Mutational analysis of a minibinder against translation initiation factor IF-3

The target is translation initiation factor IF-3 from Acidobacteriota.

Target sequence: MASRFSKNRNPRFNRGPLHKTNERIRIPSVRVIDEDGEQLGVMDTRDAIQRARDEGKDLVEVAPNAKPPVCRIIDYGKFLYEEKKKAHEAKKKQVTVQVKEIKFRPGTDDHDYGYRKERAREWITDGDKVRATIAFRGREMTHRELGANLLAKLRDDLADIADVEVTPKMEGYQMFVIFVPKKAKV

Starting binder sequence: SKMAEELKNEVELVLIVAKYSPKLSKEKLLKKAEKLKKLIKENKKKASDADKKLYDKYISILEMFENIVKYEDDRIDAEMGFDKLRKLLNQ

Structure prediction before any mutation:
């Protein structure tokens, strides 16, 4: 039985990036995107493998838990190089303080405001700076006080975890403020 | 419900495609998100109270997705954002 030759893989052991390719993808149907991001649709896995082979590439499972699983047609060496490069860049970002941005409209309602506020809290708690921006369009520029009031509310709601680094100021058609974490946290 | 699960899968697909299709235009991604939000809002009108709460969550996730697409210029940060939204979607 082919399935009985498989060794038990313990997820606690680090064996590097684990993306199934080609015939190792045992699911009967997959969604396929090409190297350039074009969606090729849902197809039989065997057909997807053959299509990748015809292009001299590999079928790489990029989202195994999606329904259906999502695969990409790309040279596997290129895929690994891209993944290594992204991981290196992500590691560099962890060493530096990052500035995350949230955007509001002057008329943002309480429901949307609450959701975006929680995003800001998450980033501040993670040690990042948050730039909160009000984007004005057309006649909204005549109601700048609505933007200022929104940013003041956000300042008050974040006061337990954040200080203001840059007080509200206009930059073109935007009003923004920058928040920073109170003292470094683990 | 079966409809709520199908809509959840469609939201997740938008996030996956955006992560793994960096050459797709922002316009295409935003149109796809808007079309899906309209579909969710239509289904919300006839949904149970439990499903309405799920649909509000899906709409909020799509709105956060749209902000990432519009305003996040750093590709690594955008992909991290899409990953966080997928985690939130599956909670």
């Amino acid at each position: 039985m082919a399935s009985r030759f498989s060794k038990n893989r313990n997820p606690r052991f680090n064996r590097g990036p684990l993306h199934k390719t080609n015939e190792r993808i045992r699911i009967p149907s997959v969604r396929v995107i090409d190297e350039d991001g074009e969606q090729l649709g849902v197809m039989d896995t065997r057909d997807a493998i053959q299509r990748a082979r015809d292009e001299g590439k590999d079928l790489v499972e990029v989202a195994p838990n999606a329904k259906p699983p999502v695969c990409r047609i790309i040279d596997y060496g290129k895929f690994l190089y891209e993944e290594k490069k992204k991981a290196h860049e992500a590691k560099k970002k962890q060493v530096t303080v990052q500035v995350k941005e949230i955007k509001f409209r002057p008329g943002t309602d309480d429901h949307d405001y609450g959701y975006r506020k929680e995003r800001a809290r998450e980033w501040i708690t993670d040690g990042d700076k948050v730039r909160a921006t009000i984007a004005f369009r057309g006649r909204e520029m005549t109601h700048r006080e609505l933007g200022a009031n929104l940013l003041a509310k956000l300042r008050d709601d974040l006061a337990d975890i954040a200080d203001v680094e840059v007080t509200p100021k206009m930059e073109g058609y935007q009003m923004f403020v920058i928040f920073v974490p109170k003292k470094a946290k683990v | 419900s079966k409809m709520a699960e199908e809509l959840k899968n469609e939201v997740e697909l938008v996030l996956i495609v955006a992560k793994y299709s960096p050459k797709l235009s922002k316009e295409k991604l935003l149109k796809k998100a808007e079309k899906l939000k309209k579909l969710i809002k239509e289904n919300k009108k006839k949904a149970s109270d439990a499903d309405k709460k799920l649909y509000d969550k899906y709409i909020s996730i799509l709105e956060m997705f749209e902000n990432i697409v519009k305003y996040e210029d750093d590709r690594i940060d955008a992909e991290m954002g899409f990953d966080k939204l997928r985690k939130l979607l599956n909670q």

All structures and binding outcomes described here are computed, and none has been measured.

1. Against the starting design, which serves as the first template, K23R+L88Y is predicted to leave binding about the same. The binder's loop residue Lys23 rests against the target's Asp36 and forms a salt bridge with it, whereas Arg23 only grazes it. Position 88, in helix 4, has no stable target contact as leucine or tyrosine. The salt bridge may be dispensable, or offset by contacts that appear along helix 1. The template is retained.

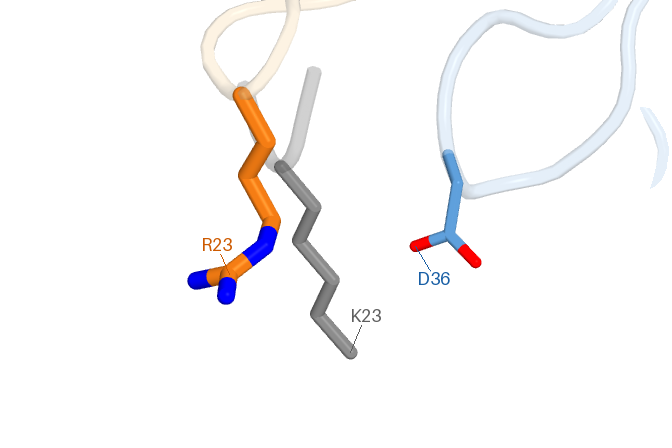
K23R beside the target's Asp36, with the old side chain gray, the new one orange and target residues blue. In every panel, a dashed line is a polar contact in that particular model; some don't hold up in repeat predictions, and the text doesn't count them.

2. The combination E63K+I76Y probably makes a worse binder and is discarded. Glu63, in helix 3, has no lasting target contact, but Ile76, in helix 4, lies against the target's Lys86, Glu89, Ala90 and Lys93. The variant cannot be placed reliably on the target. Tyrosine may be too bulky for this helical surface, although the charge reversal at position 63 could also be responsible.

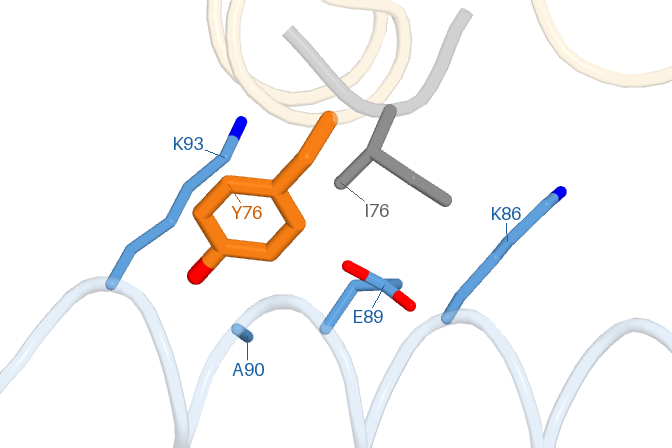
I76Y with the target's Lys86, Glu89, Ala90 and Lys93.

3. Taken on its own, N67G appears to disfavor predicted binding and is dropped. The binder's Asn67, in helix 3, has no stable target contact in this template, and the variant's binding geometry is uncertain. Contacts do not explain the loss, though glycine's flexibility may loosen the helix.

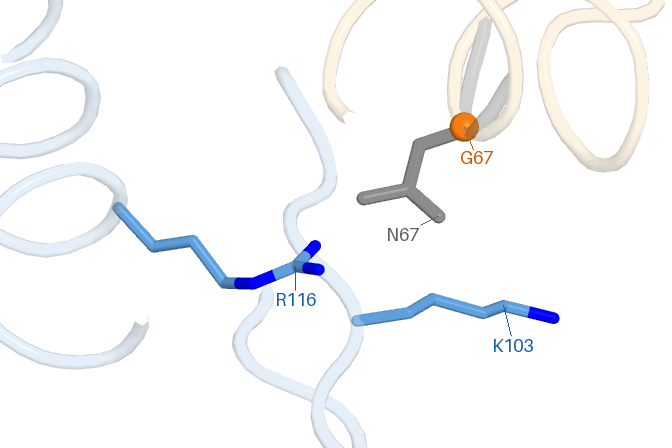
N67G, with the variant overlaid on the earlier design's pose, near the target's Lys103 and Arg116.

4. Were the binder to take on K23H+D77E, essentially no change in binding would be expected. His23 gives up the contact with the target's Asp36. In helix 4, Asp77 touches and pairs with the target's Lys93, while the longer Glu77 forms salt bridges with Lys100 and Arg119 instead. The acid seems able to choose among nearby basic partners, and the template stays as it is.

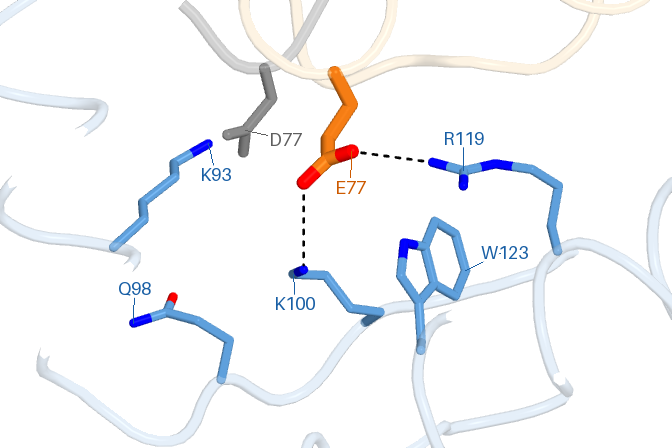
D77E among the target's Lys93, Gln98, Lys100, Arg119 and Trp123.

5. The prediction for K70E is that binding is largely unaffected. Neither lysine nor glutamate at this helix 3 position engages the target consistently. Elsewhere, the binder's Asp77 loses its salt bridge to the target's Lys93, while the binder's Asp74 packs against that lysine. The mutation is not kept.

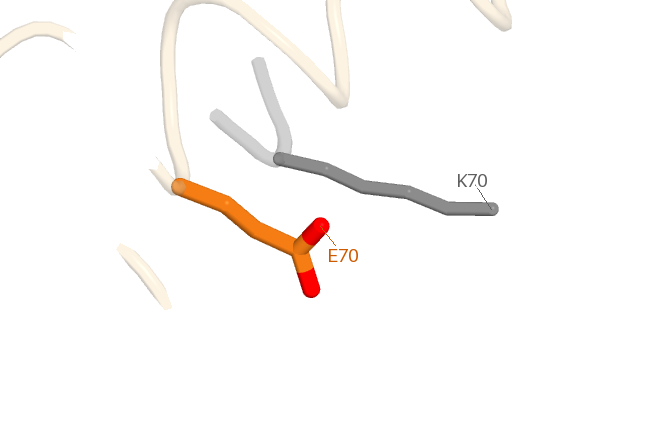
K70E, with no target residue close enough to be drawn.

6. Relative to the template, N9D is predicted to leave the binder about as effective as before. Both Asn9 and Asp9, in helix 1, rest against the target's Lys67. The added negative charge might suit a lysine neighbor, but no salt bridge forms, and asparagine is retained.

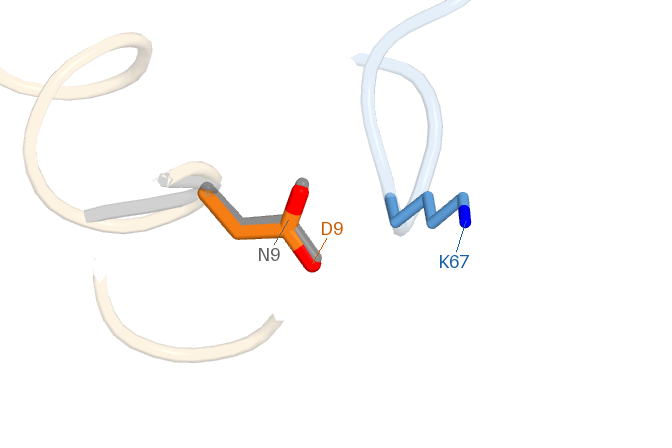
N9D beside the target's Lys67, with the old binder overlaid on the new pose.

7. The mutation L13F probably yields a far better binder and gives the new template. Leu13, in helix 1, packs only against the target's Arg31, whereas Phe13 also reaches Ile33, Gln39 and Val70. The broad ring plausibly covers a partly hydrophobic patch of strand surface that leucine leaves exposed. Nearby, the binder's Glu10 gains a salt bridge to Arg31, Asn9 a hydrogen bond to the Lys67 backbone, and Glu12 a contact with Ala66. The binder's Val17 and Ser21 lose, respectively, packing against Gln39 and a hydrogen bond to the Gly37 backbone.

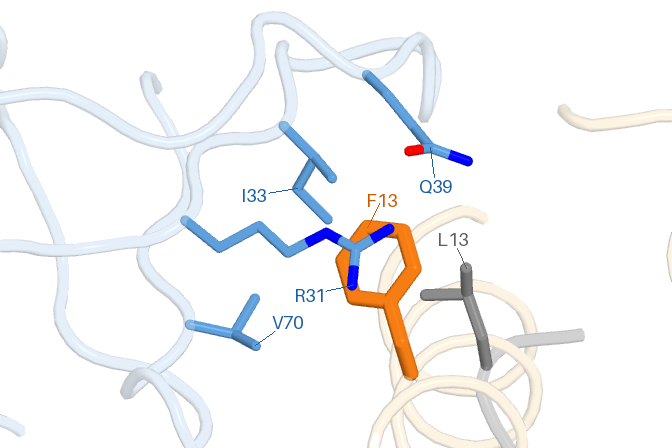
L13F with the target's Arg31, Ile33, Gln39 and Val70.

8. By itself, L29K appears neutral for predicted binding. Position 29, in helix 2, makes no persistent target contact with either side chain. Elsewhere, the binder's Asp77 gains a salt bridge to the target's Lys100, while hydrogen bonds to the target's His111 and Tyr115 lapse, with no evident net effect. Leucine is retained.

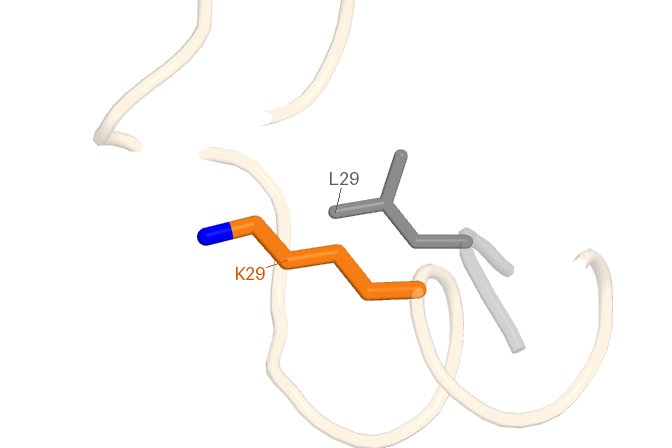
L29K, with no target residue near enough to be shown.

9. Were the template to acquire F13W+K23Q, a large loss of binding would be expected. Trp13 touches the same target residues as Phe13, so its extra bulk finds no new partner. Lys23 here lies near the target's like-charged Lys78, whereas Gln23 packs against Gly37 and hydrogen-bonds to its backbone. Meanwhile, the binder's Tyr20 loses its packing against Phe79 and its hydrogen bond to the Val62 backbone, and the binder's Lys28 loses its salt bridge to Glu38. The larger indole may displace helix 1, but the two mutations cannot be separated, and both are rejected.

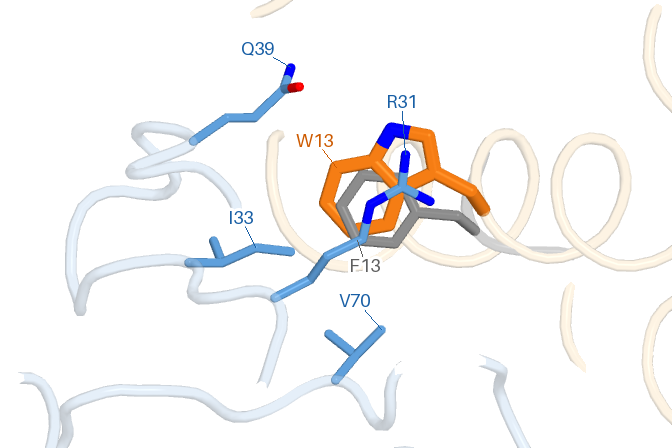
F13W with the target's Arg31, Ile33, Gln39 and Val70.

10. The overall prediction for S21G+K32M is improved binding, and both mutations enter the template. Ser21, in the loop after helix 1, brushes the target's Ile33, Asp36 and Gly37, and Gly21 brushes only Asp36 and Gly37. Position 32, in helix 2, just grazes the target's Gln39 before and after. The added contacts come from neighbors, as the binder's Lys23 settles against Asp36 and Leu24 against Glu38, although Glu12 leaves Ala66 and Tyr20 loses its hydrogen bond to Val62. Glycine may let the loop fit more closely, but neither mutation can be credited alone.

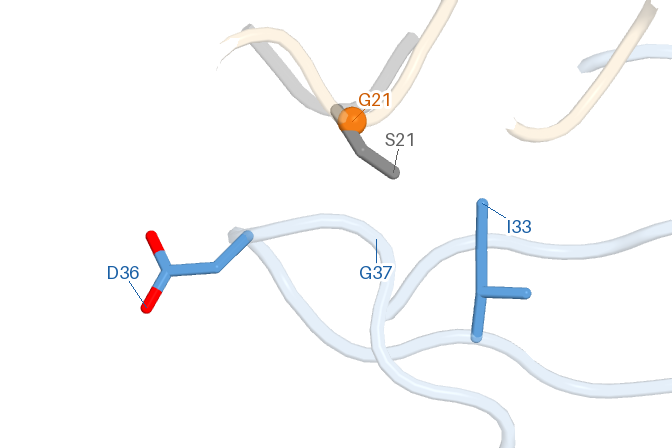
S21G near the target's Ile33, Asp36 and Gly37.

11. Compared with this template, N90Q is predicted to leave binding essentially unchanged. This conservative exchange at the end of helix 4 makes no stable target contact before or after. The binder's Glu12 returns to the target's Ala66 without apparent benefit, and the mutation is not adopted.

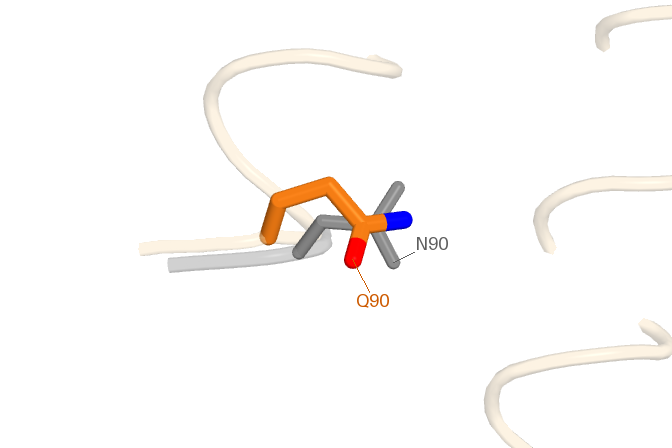
N90Q, with no target residue within drawing range.

12. The mutation K19W probably produces a poorer binder and is set aside. Lys19, late in helix 1, has only marginal contact with the target's Lys86, while Trp19 packs against it and makes a backbone hydrogen bond with it. The binder's Tyr20 gains packing against Arg72, but Ile76 loses its contact with Lys86. Tryptophan may therefore compete with helix 4 for the same lysine, so that a new contact comes at the expense of an established one.

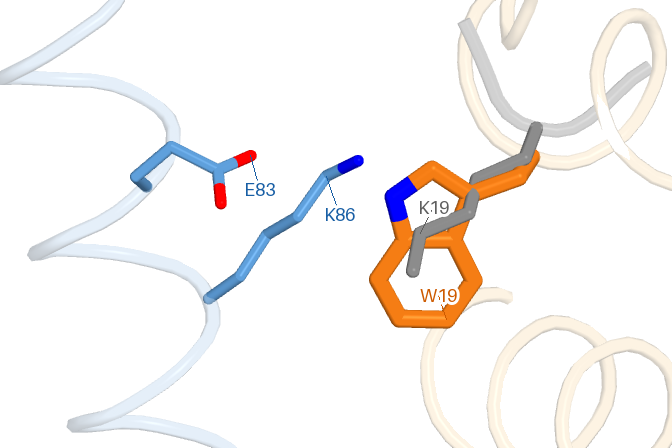
K19W near the target's Glu83 and Lys86.

13. Taken as a pair, Y20L+M32L appears to disfavor predicted binding strongly, and the template stands. Tyr20, at the end of helix 1, packs against the target's Val62 and Phe79 and makes a backbone hydrogen bond with Arg72. Leu20 loses these interactions and rests against Ile33 and Arg72 instead. Since Leu32, like Met32, only skims the target's Gln39, removal of the aromatic ring is the likelier cause, though it is not tested alone.

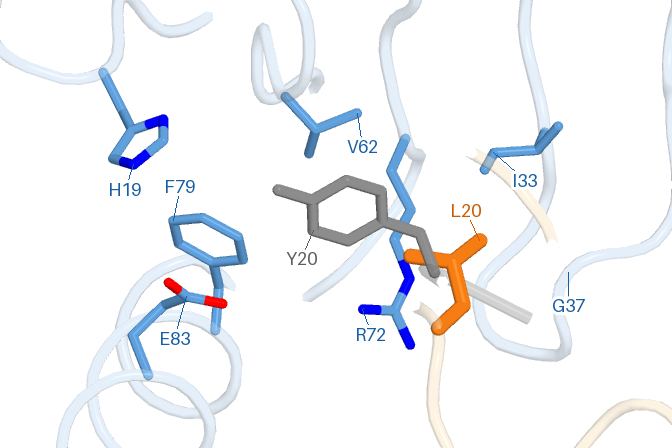
Y20L among the target's His19, Ile33, Gly37, Val62, Arg72, Phe79 and Glu83.

14. If the binder took on K41R+L88I, the expected result would be little change in binding. Position 41 in helix 2 and position 88 in helix 4 preserve their basic and hydrophobic characters, respectively, and neither holds a target contact before or after. Neither mutation is carried forward.

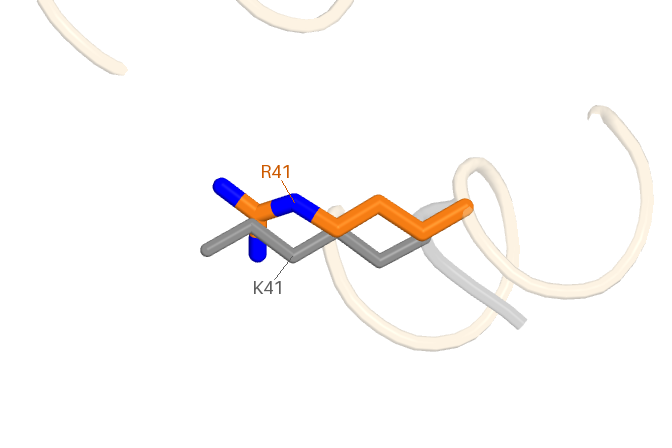
K41R from the paired variant, with no target residue close enough to be drawn.

15. The computed verdict on K41R alone is that binding is effectively unaffected. Arginine, like lysine, finds no regular partner on the target, so the preceding round is unlikely to conceal opposing effects of its two mutations. The template is unchanged.

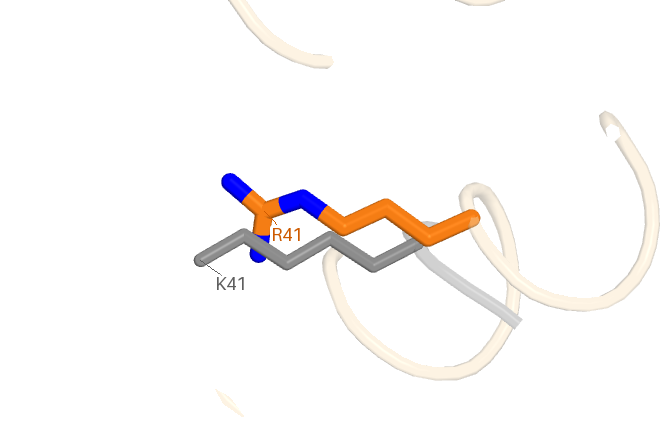
K41R as a single mutation, with no target residue close enough to be drawn.

16. Against the template, N67D+I76R is predicted to give a poorer binder. The binder's Asn67 now hydrogen-bonds to the target's His111 and packs against Tyr115, and Asp67 trades both for a salt bridge with Arg116. Arg76 keeps the contact with Ala90 but loses those of Ile76 with Lys86, Glu89 and Lys93. A compact hydrophobic residue probably suits the aliphatic stems of these side chains better than a long, charged one. Either mutation could account for the loss, and neither is kept.

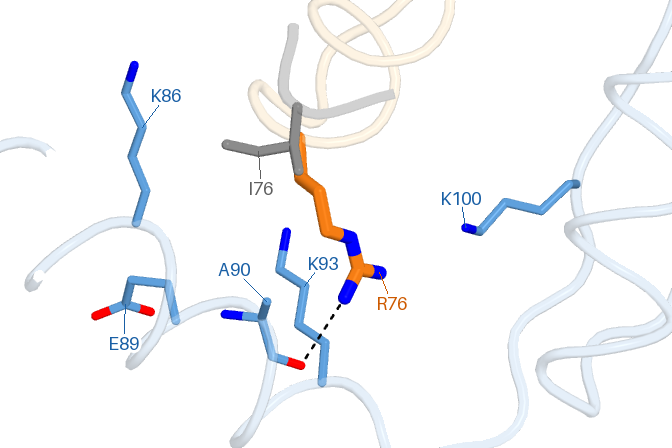
I76R with the target's Lys86, Glu89, Ala90, Lys93 and Lys100.

17. The combination Y20D+N67S probably makes a far worse binder. Asp20 retains the contact with the target's Val62 and the backbone hydrogen bond with Arg72, but loses Phe79 and brings a negative charge close to Glu83. Ser67 still touches the target's Tyr115 but hydrogen-bonds to Asp112 instead of His111. The binder's loop also shifts, with Pro22 meeting Ile33 and Glu35 while Lys23 and Leu24 release Asp36, Gly37 and Glu38. Both variants lacking Tyr20 lose Phe79 and fare much worse, which suggests that the ring matters, though each carries a second mutation. The template is retained.

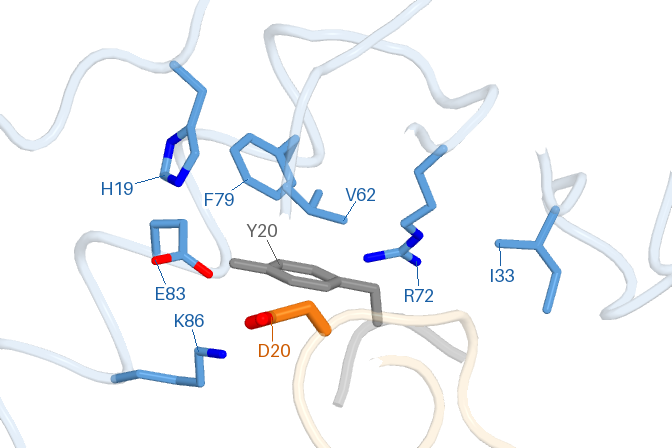
Y20D among the target's His19, Ile33, Val62, Arg72, Phe79, Glu83 and Lys86.

The best design overall is the template from round 10, carrying L13F+S21G+K32M. It has a confidently modelled interface and is predicted to bind far better than the starting design.

Final binder sequence: SKMAEELKNEVEFVLIVAKYGPKLSKEKLLKMAEKLKKLIKENKKKASDADKKLYDKYISILEMFENIVKYEDDRIDAEMGFDKLRKLLNQ

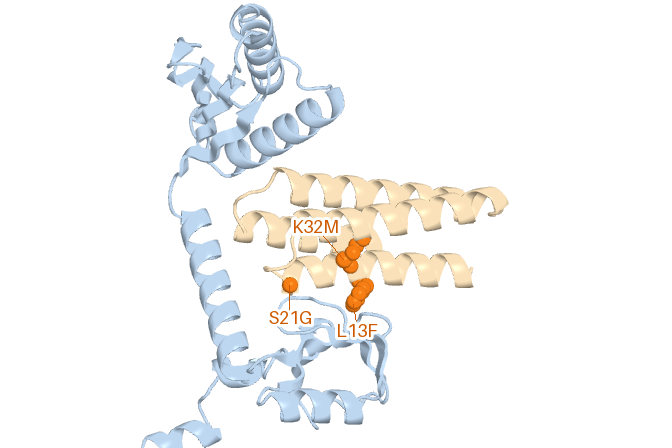
The whole final complex, with the target pale blue, the binder pale orange and the side chains that differ from the start as orange spheres.

The predictions favor a binder whose helix 1 presents hydrophobic side chains of well-matched size: Phe13 on the target's Arg31, Ile33, Gln39 and Val70, Ile16 on Ala63 and Val70, and Tyr20 on Val62 and Phe79. Phenylalanine at position 13 has the clearest support. Gly21 and Met32 are favored as a pair, with the binder's loop lying along the target's Asp36 to Glu38. The target's helices appear to prefer a compact hydrophobic residue at binder position 76, against Lys86, Glu89, Ala90 and Lys93, and asparagine at position 67, beside His111 and Tyr115.

Around these positions, the modelled interface pairs the binder's acidic Glu5, Glu10, Glu72, Asp74, Asp77 and Glu79 with target lysines and arginines, and the binder's Lys28 with Glu38. The binder's Tyr71, never varied, lies against Asp112, Tyr115 and Arg116. The predictions argue against tryptophan at position 19 and glycine at 67. Less certainly, because the evidence comes from paired mutations, they also argue against tryptophan at 13, leucine or aspartate at 20, aspartate or serine at 67, and tyrosine or arginine at 76. The mutations tried at the non-contacting positions 29, 41, 70, 88 and 90 offer no predicted gain.